# Nanobody replacements against an SMI1/KNR4 family protein

The target is an SMI1/KNR4 family protein from Flavobacteriales.

Target sequence: MKIFFENYADDLQVETELPLEGSLSQAIEIFHNLPDYDGSYIGLMNQDGNTVQISKYDRFLFLVEIPVYQEQASYSVLFTYFQVMQLLEDLYKGFDPYNIKGLKFEQYLNQKATK

Starting nanobody binder, numbered sequentially along the chain: EVQVVESGGGLVQPGGSLRLSCAASGFTSTFSEVHVAWYRQAPGNQHERVAIILDSGSTYYRDSVKGRFTISRDNAKNTGYLQMNSLKSEDTAVYYCATYERLTPGSRIGIKYWGQGTQVTVSS

Co-folded model of the target and the binder:
Amino acid sequence: MKIFFENYADDLQVETELPLEGSLSQAIEIFHNLPDYDGSYIGLMNQDGNTVQISKYDRFLFLVEIPVYQEQASYSVLFTYFQVMQLLEDLYKGFDPYNIKGLKFEQYLNQKATK
Amino acid sequence: EVQVVESGGGLVQPGGSLRLSCAASGFTSTFSEVHVAWYRQAPGNQHERVAIILDSGSTYYRDSVKGRFTISRDNAKNTGYLQMNSLKSEDTAVYYCATYERLTPGSRIGIKYWGQGTQVTVSS
Repeated sequence: MKIFFENYADDLQVETELPLEGSLSQAIEIFHNLPDYDGSYIGLMNQDGNTVQISKYDRFLFLVEIPVYQEQASYSVLFTYFQVMQLLEDLYKGFDPYNIKGLKFEQYLNQKATK
Repeated sequence: EVQVVESGGGLVQPGGSLRLSCAASGFTSTFSEVHVAWYRQAPGNQHERVAIILDSGSTYYRDSVKGRFTISRDNAKNTGYLQMNSLKSEDTAVYYCATYERLTPGSRIGIKYWGQGTQVTVSS
């Protein structure tokens, strides 16, 4: 698994375009260090280039997203801490991010009507 | 399409000041919902982020520029700024504006759009 991340509070990052190979324990450490309110995140990329990005959503929940850049869209779901911990373990065992349960598709719609 | 255009680069002596501008338009959302960052790249080095201002107005700086550089934005003019004071020879680089538009309204993922860069040279 390759890791990219942003921690704005600590001014630490690995760029999304240049992800680095990282262990499960390194991923968990980065996840545990995410601050509450600034849009900081951890991203994980598998061998097929499929990515999942995890950020703090509120006090109890985390936003789990799969980007679809070509369509300016994403799949997302809100997870508890324990669901994220289980997902991280499963990803390192070869779990496909697109098999995450509860994913909802979001896209910019009616762009012509708003612009 | 998104356009990002930097200006304000130039040649200055050590201890001098420059103000960089980043004019950006064409977002699917609006400029007020976009993060603005300044990157720099010196010859032979990888690029590095020197400052970012979030859509919230929160700012973050690389330690090497903290206290000398100030990032700001004017949402009415669709423009971000980098005020660079107490410039050092180490600050010599091409400076790039990067903008991050949310992938979707509810997303925390950003699409990065780059400008063409503006040269800053600090030389005695």

All structures and binding effects here are computed predictions rather than measurements.

1. Does the binder's Tyr60Val variant show enhanced affinity over the starting design? No, predicted affinity is greatly diminished. In CDR2, the Tyr60 ring rests against target Tyr8, and with valine there the binder cannot be placed reliably on the target. The short side chain may be a poor substitute for aromatic contact in this particular sequence. The starting design remains the incumbent, the best design so far and the base for the next trial.

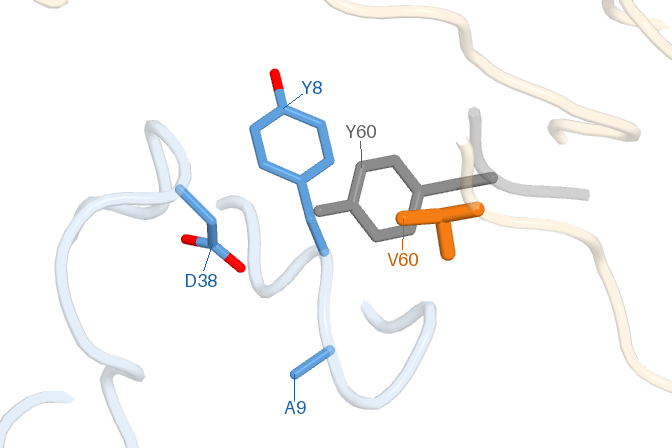
Tyr60Val near target Tyr8, Ala9 and Asp38, with the old side chain gray, the new one orange and target residues blue. Here and below, any dashes link polar atoms that lie close in one sampled model; the text goes by what most predictions agree on, which may be fewer bonds.

2. Frankly, are Leu54Ile, Tyr61Thr and Arg108Gln together bad news for binding? No, the prediction is neutral. In CDR2, residue 54 shifts its contact from target Tyr8 to Asp38, and residue 61 gives up a faint touch on target Asp11. In CDR3, Gln108 loses target Leu63 but keeps the contact with target Ser55 and the backbone hydrogen bond to target Glu65. Arginine's charge therefore seems dispensable here. The incumbent stays.

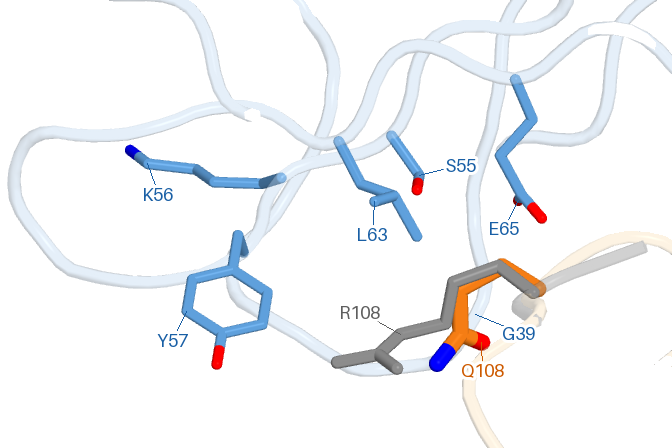
Arg108Gln beside target Ser55, Leu63 and Glu65.

3. Could Pro105Phe boost the binder's hold on the target? No, it is predicted to reduce binding sharply. Pro105 in CDR3 lies against target Glu106 and Tyr108, whereas the variant has no dependable bound arrangement. Proline is compact and restricts the backbone, so a large aromatic residue may crowd the site or loosen the loop's shape. Proline is kept.

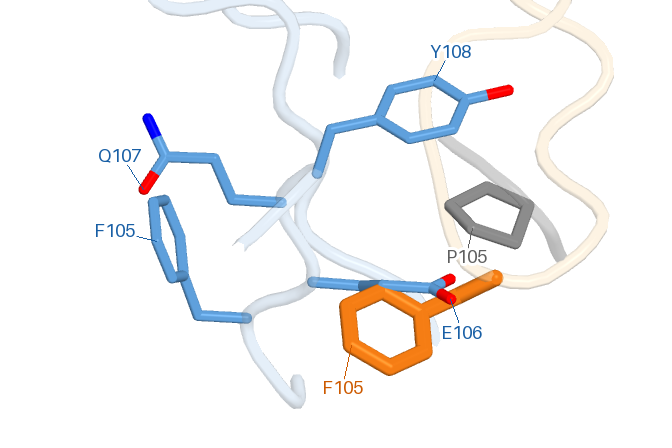
Pro105Phe laid onto the incumbent's pose, near target Glu106, Gln107 and Tyr108.

4. Can I order Tyr60Phe with Gly106Tyr without worrying about losing binding? Yes, by prediction binding should hold steady. Phe60 preserves the contact with target Tyr8, suggesting that the hydroxyl matters little. In CDR3, Tyr106 only grazes target Leu63, and the hydrogen bonds to target Glu106 from the binder's Gly106 backbone and Thr104 disappear. With no net gain, neither replacement is adopted.

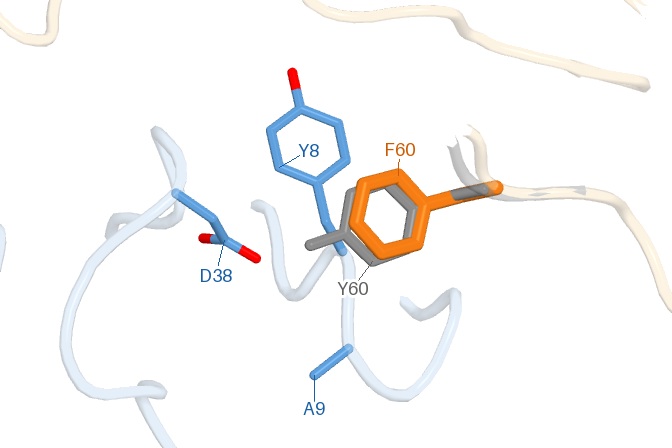
Tyr60Phe near target Tyr8, Ala9 and Asp38.

5. What is the impact of Tyr61Asn on binding strength? Predicted strength is essentially unaffected. Tyr61 in CDR2 merely brushes target Asp11, and asparagine finds no lasting partner, as suits a position at the interface's edge. The salt bridge from binder Lys112 to target Glu17 also goes, at no evident cost. The incumbent is unchanged.

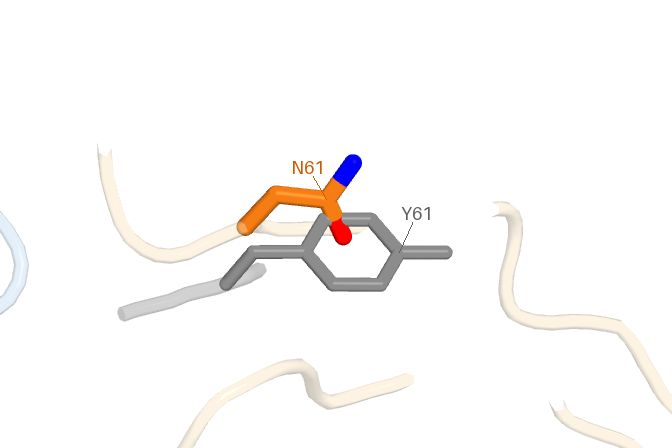
Tyr61Asn, with no target residue close enough to be drawn.

6. Does the Thr104Val variant show enhanced affinity over the incumbent? No, computed affinity is comparable. Valine has threonine's branched shape without its hydroxyl, so this CDR3 residue still sits against target Ala73 and Glu106 but no longer hydrogen-bonds to the latter. A new contact with target Gln107 may compensate, or the fit may simply matter more than the bond. Threonine stays.

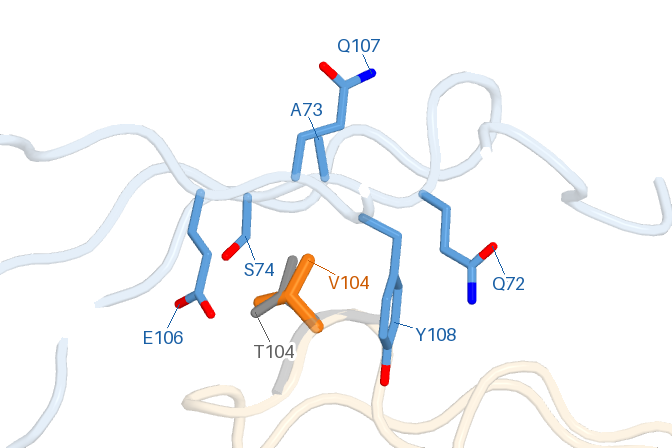
Thr104Val among target Ala73, Ser74, Glu106 and Gln107.

7. Honestly, is the combination of Glu33Asp, Gly106Asn and Arg108Val bad news for binding? No, good news: predicted binding rises. Val108 keeps the backbone hydrogen bond to target Glu65 and the contact with target Ser55, while trading target Leu63 for Gly39 and Tyr41. A compact nonpolar side chain plausibly suits that patch. Asn106 hydrogen-bonds to target Glu106, as the glycine backbone did, and residue 33 in CDR1 has no persistent partner in either form. Elsewhere, binder His47 and Glu101 gain hydrogen bonds to target Glu15 and Gln72 respectively, while binder Arg49 loses its bond to target Gln13 and binder Lys112 its salt bridge to target Glu15. No single replacement can take the credit, and all three enter the new incumbent.

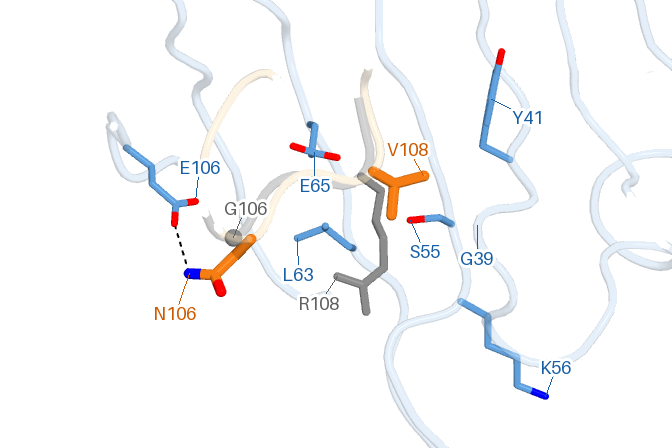
Arg108Val and Gly106Asn with target Gly39, Tyr41, Ser55, Glu65 and Glu106.

8. Could Tyr60Val with Arg102Lys boost binding in this incumbent? Yes, the pair is predicted to boost it. Tyr60 touches target Tyr8 and by now hydrogen-bonds to target Asp38; valine gives up that bond and nestles against target Tyr8 and Asp11. In CDR3, Lys102 retains arginine's backbone hydrogen bond to target Tyr108, and binder Ile109 gains one to target Glu65. The contrast with trial 1 suggests that the effect of Val60 depends on the surrounding sequence, whether Lys102 or the replacements from trial 7. Both replacements are carried forward.

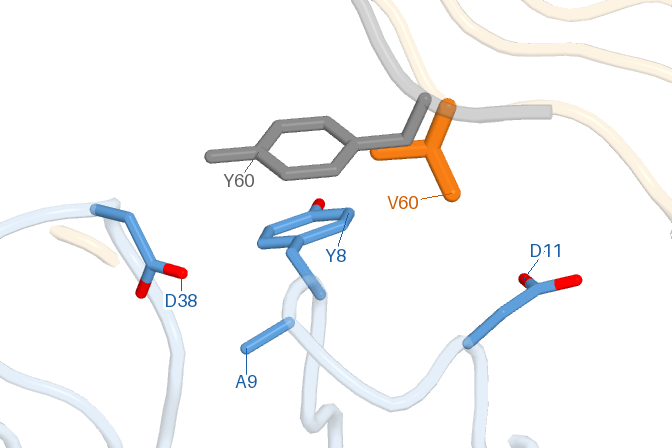
Tyr60Val near target Tyr8, Asp11 and Asp38.

9. Can I order Thr28Asn, Tyr61Lys and Lys102Tyr together without fear of losing binding? No, binding is expected to drop steeply. In the incumbent, Thr28 in CDR1 hydrogen-bonds to target Gln72 and leans on target Tyr108, which the binder's Lys102 backbone also engages. The variant yields no trustworthy placement, so its contacts cannot identify the cause. Since position 61 tolerates other residues, suspicion leans toward positions 28 and 102, though lysine at 61 is not cleared. None is kept.

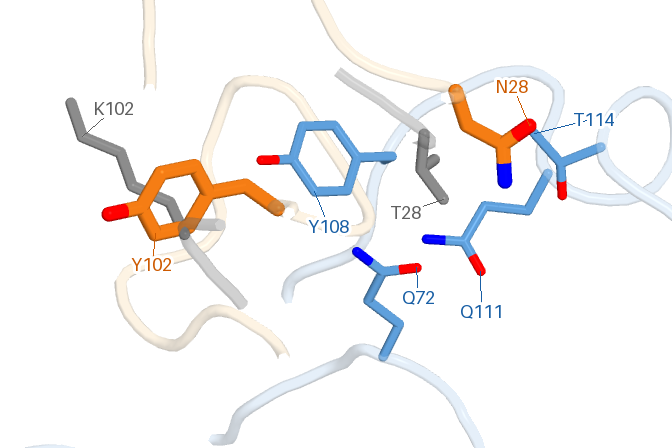
Lys102Tyr and Thr28Asn laid onto the incumbent's pose, near target Gln72, Tyr108 and Gln111.

10. How does His35Tyr affect binding strength? Modelled strength decreases. His35 in CDR1 skims target Tyr8, and tyrosine adds only a light touch on target Gly39. Meanwhile, binder Lys102 moves its backbone hydrogen bond from target Tyr108 to Gln72, and binder Ile109 loses its backbone bond to target Glu65. The larger ring may nudge CDR3 out of place while offering little itself. Histidine remains.

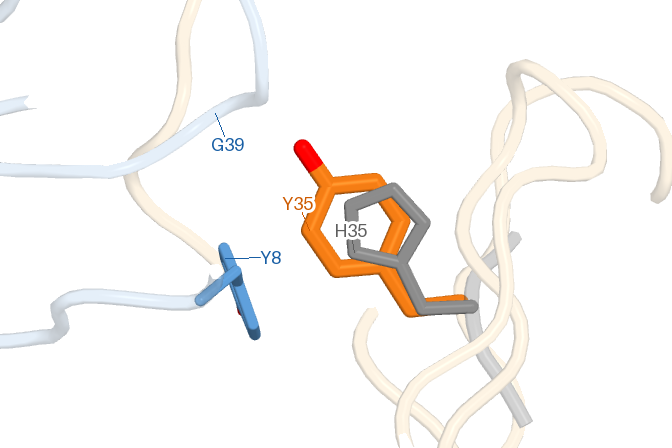
His35Tyr beside target Tyr8 and Gly39.

11. Does the variant with Ser29Arg and Lys112Phe show enhanced affinity over the incumbent? No, predicted affinity is much diminished. Arg29 in CDR1 still meets target Tyr108, as serine does, but Phe112 in CDR3 forfeits the salt bridge to target Glu17 and finds nothing in return. Binder Glu101, Lys102 and Leu103 also lose their respective links to target Gln72, Tyr108 and Ala73. Added bulk at 29, lost charge at 112 or both could be responsible. The incumbent stands.

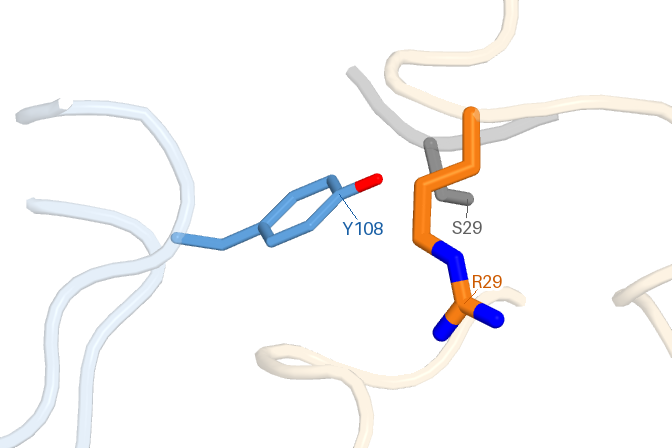
Ser29Arg next to target Tyr108.

12. Plainly put, are Glu101Gln and Pro105Tyr bad news for binding? Yes, predicted binding suffers badly. Gln101 keeps the hydrogen bond to target Gln72, but residue 105 leaves target Tyr108 for Gln111 and Lys115. Although new contacts form nearby, target Tyr108 loses its packing with binder Thr28 and its hydrogen bond with the binder's Lys102 backbone. Taken with trial 3, this suggests that an aromatic ring is a poor substitute for Pro105, though Gln101 may contribute. Both replacements are dropped.

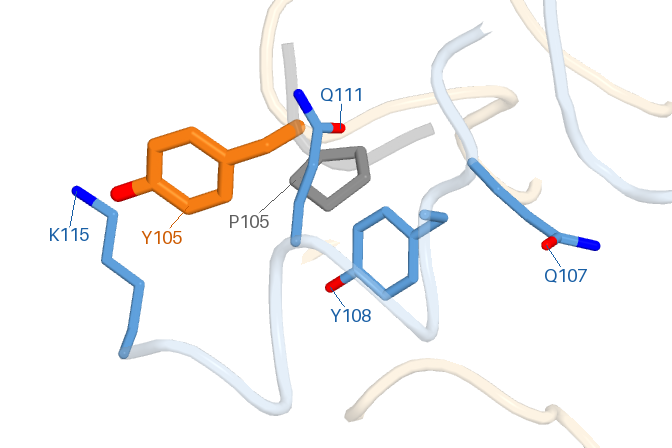
Pro105Tyr with target Gln107, Tyr108, Gln111 and Lys115.

13. Could Ser29Gly with Leu103Thr strengthen the binder's grip? No, the pair is predicted to weaken it greatly. Leu103 in CDR3 fits against target Pro67, Tyr69, Gln72 and Ala73, and the shorter, more polar threonine no longer reaches that tyrosine. Gly29, lacking a side chain, keeps only a trace of contact with target Tyr108. Poorer coverage of these aromatic rings is a plausible cause, but the two effects cannot be separated. The incumbent is retained.

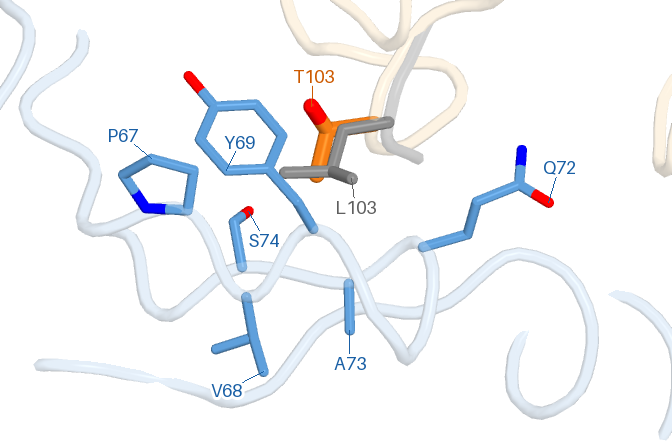
Leu103Thr among target Pro67, Tyr69, Gln72 and Ala73.

14. Can I order Ile111Ser without worrying about losing binding? No, binding is expected to drop. Ile111 in CDR3 presses against target Tyr69 and Gln72, whereas serine hardly reaches the tyrosine. The backbone hydrogen bonds from binder Lys102 and Ile109 to the target vanish too, so isoleucine's nonpolar bulk may both cover the ring and brace the loop. Isoleucine stays.

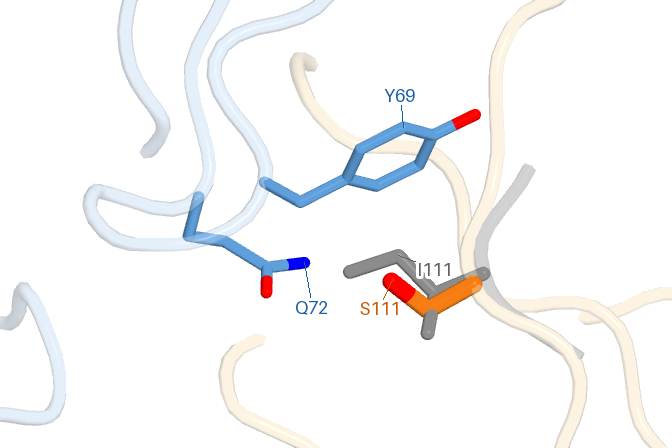
Ile111Ser beside target Tyr69 and Gln72.

15. What does Ile111Glu do to binding strength? Computed strength decreases severely. Glutamate is longer than serine, yet makes only glancing contact with target Tyr69 and Gln72. It likewise loses isoleucine's nonpolar fit, and it brings a negative charge toward a target rich in acidic residues, which may explain the larger penalty. The incumbent again keeps Ile111.

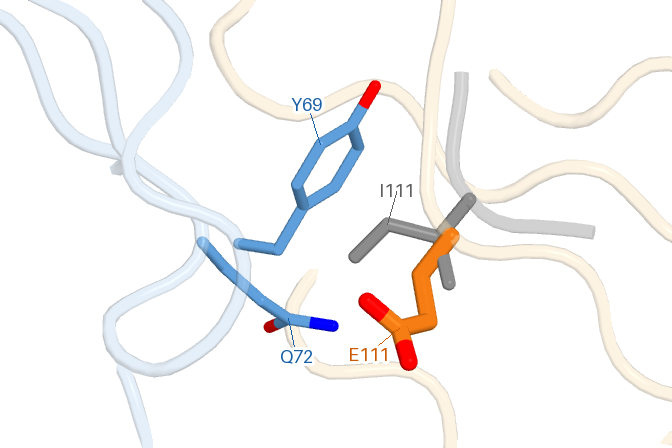
Ile111Glu beside target Tyr69 and Gln72.

16. Does the variant with Val60Tyr and Ile109Val show enhanced affinity over the incumbent? No, modelled affinity is diminished. Ile109 in CDR3 spans target Gln53, Glu65, Pro67 and Tyr69, while valine, one carbon smaller, meets only target Tyr41 and Gln53. Binder residues 108 and 109 both lose their backbone hydrogen bonds to target Glu65. The restored Tyr60 keeps target Tyr8 but loses Asp11. Isoleucine's reach may help seat the loop, although this pair does not isolate it. Neither replacement is adopted.

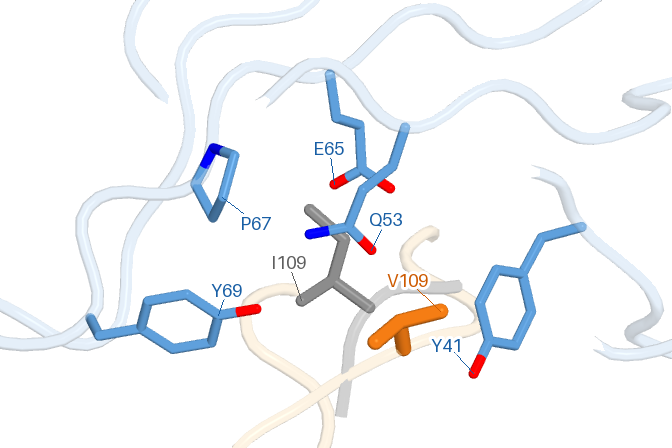
Ile109Val with target Tyr41, Gln53, Glu65, Pro67 and Tyr69.

17. Could Gly110Thr boost the binder's hold on the target? Yes, it is predicted to boost binding. Glycine and threonine at this CDR3 position both just brush target Tyr69, so the contacts do not explain the gain. One possibility is that threonine limits backbone flexibility between binder Ile109 and Ile111. This variant becomes the incumbent.

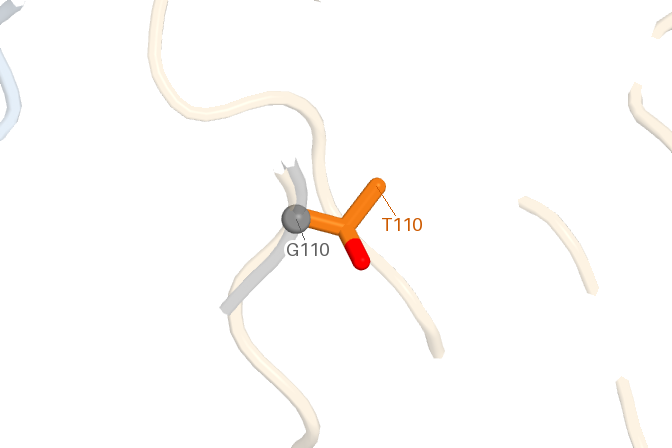
Gly110Thr, with no target residue near enough to be drawn.

18. Candidly, is Tyr113Phe bad news for binding? No, the computed effect is neutral. Neither ring makes lasting contact with the target from this position at the end of CDR3, so removing the hydroxyl probably changes little. The incumbent keeps tyrosine.

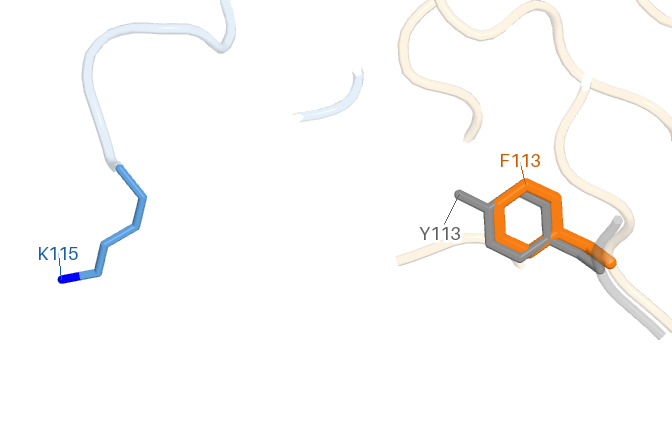
Tyr113Phe with target Lys115.

The best design overall comes from trial 17 and is predicted to bind far better than the start. It carries Glu33Asp, Tyr60Val, Arg102Lys, Gly106Asn, Arg108Val and Gly110Thr.

Final sequence: EVQVVESGGGLVQPGGSLRLSCAASGFTSTFSDVHVAWYRQAPGNQHERVAIILDSGSTVYRDSVKGRFTISRDNAKNTGYLQMNSLKSEDTAVYYCATYEKLTPNSVITIKYWGQGTQVTVSS

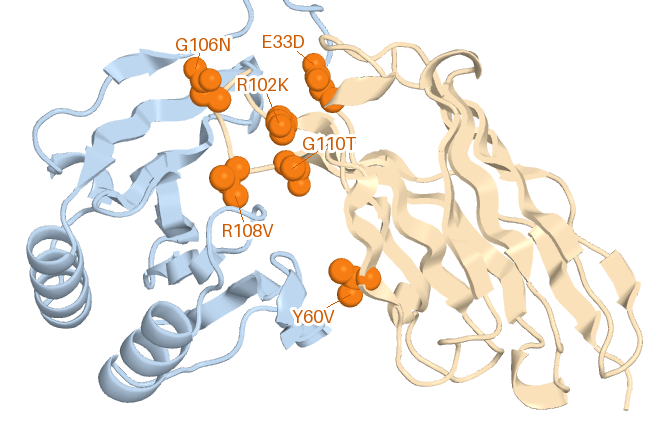
The whole final complex, with the target pale blue, the binder pale orange and the side chains that differ from the start as orange spheres.

Against this target, the predictions favor a CDR3 that lays branched nonpolar side chains around target Pro67 and Tyr69, using binder Leu103, Ile109 and Ile111, with Val108 against target Tyr41. Hydrogen bonds frame that patch: binder Ser107 and the backbone at 108 and 109 engage target Glu65, binder Thr28 and Glu101 engage target Gln72, and the binder's Lys102 backbone engages target Tyr108. Compact binder residues Thr28, Ser29 and Pro105 surround that last ring, and threonine is preferred to glycine at 110, perhaps for loop stiffness.

Elsewhere, the favored design covers target Tyr8 with nonpolar binder residues 52, 54 and 60, though valine at 60 suits only some sequence backgrounds. Framework Arg49 pairs with target Glu6 and Asp11. Binder positions 61, 104 and 113 each accept a replacement with little predicted effect. The predictions argue against aromatic rings at binder position 105, tyrosine at 35, and small polar or acidic residues at 111. Less certainly, because those replacements come in pairs, they also discourage shortening the binder's Leu103 or Ile109, changing the size of Ser29 and removing the charge of Lys112.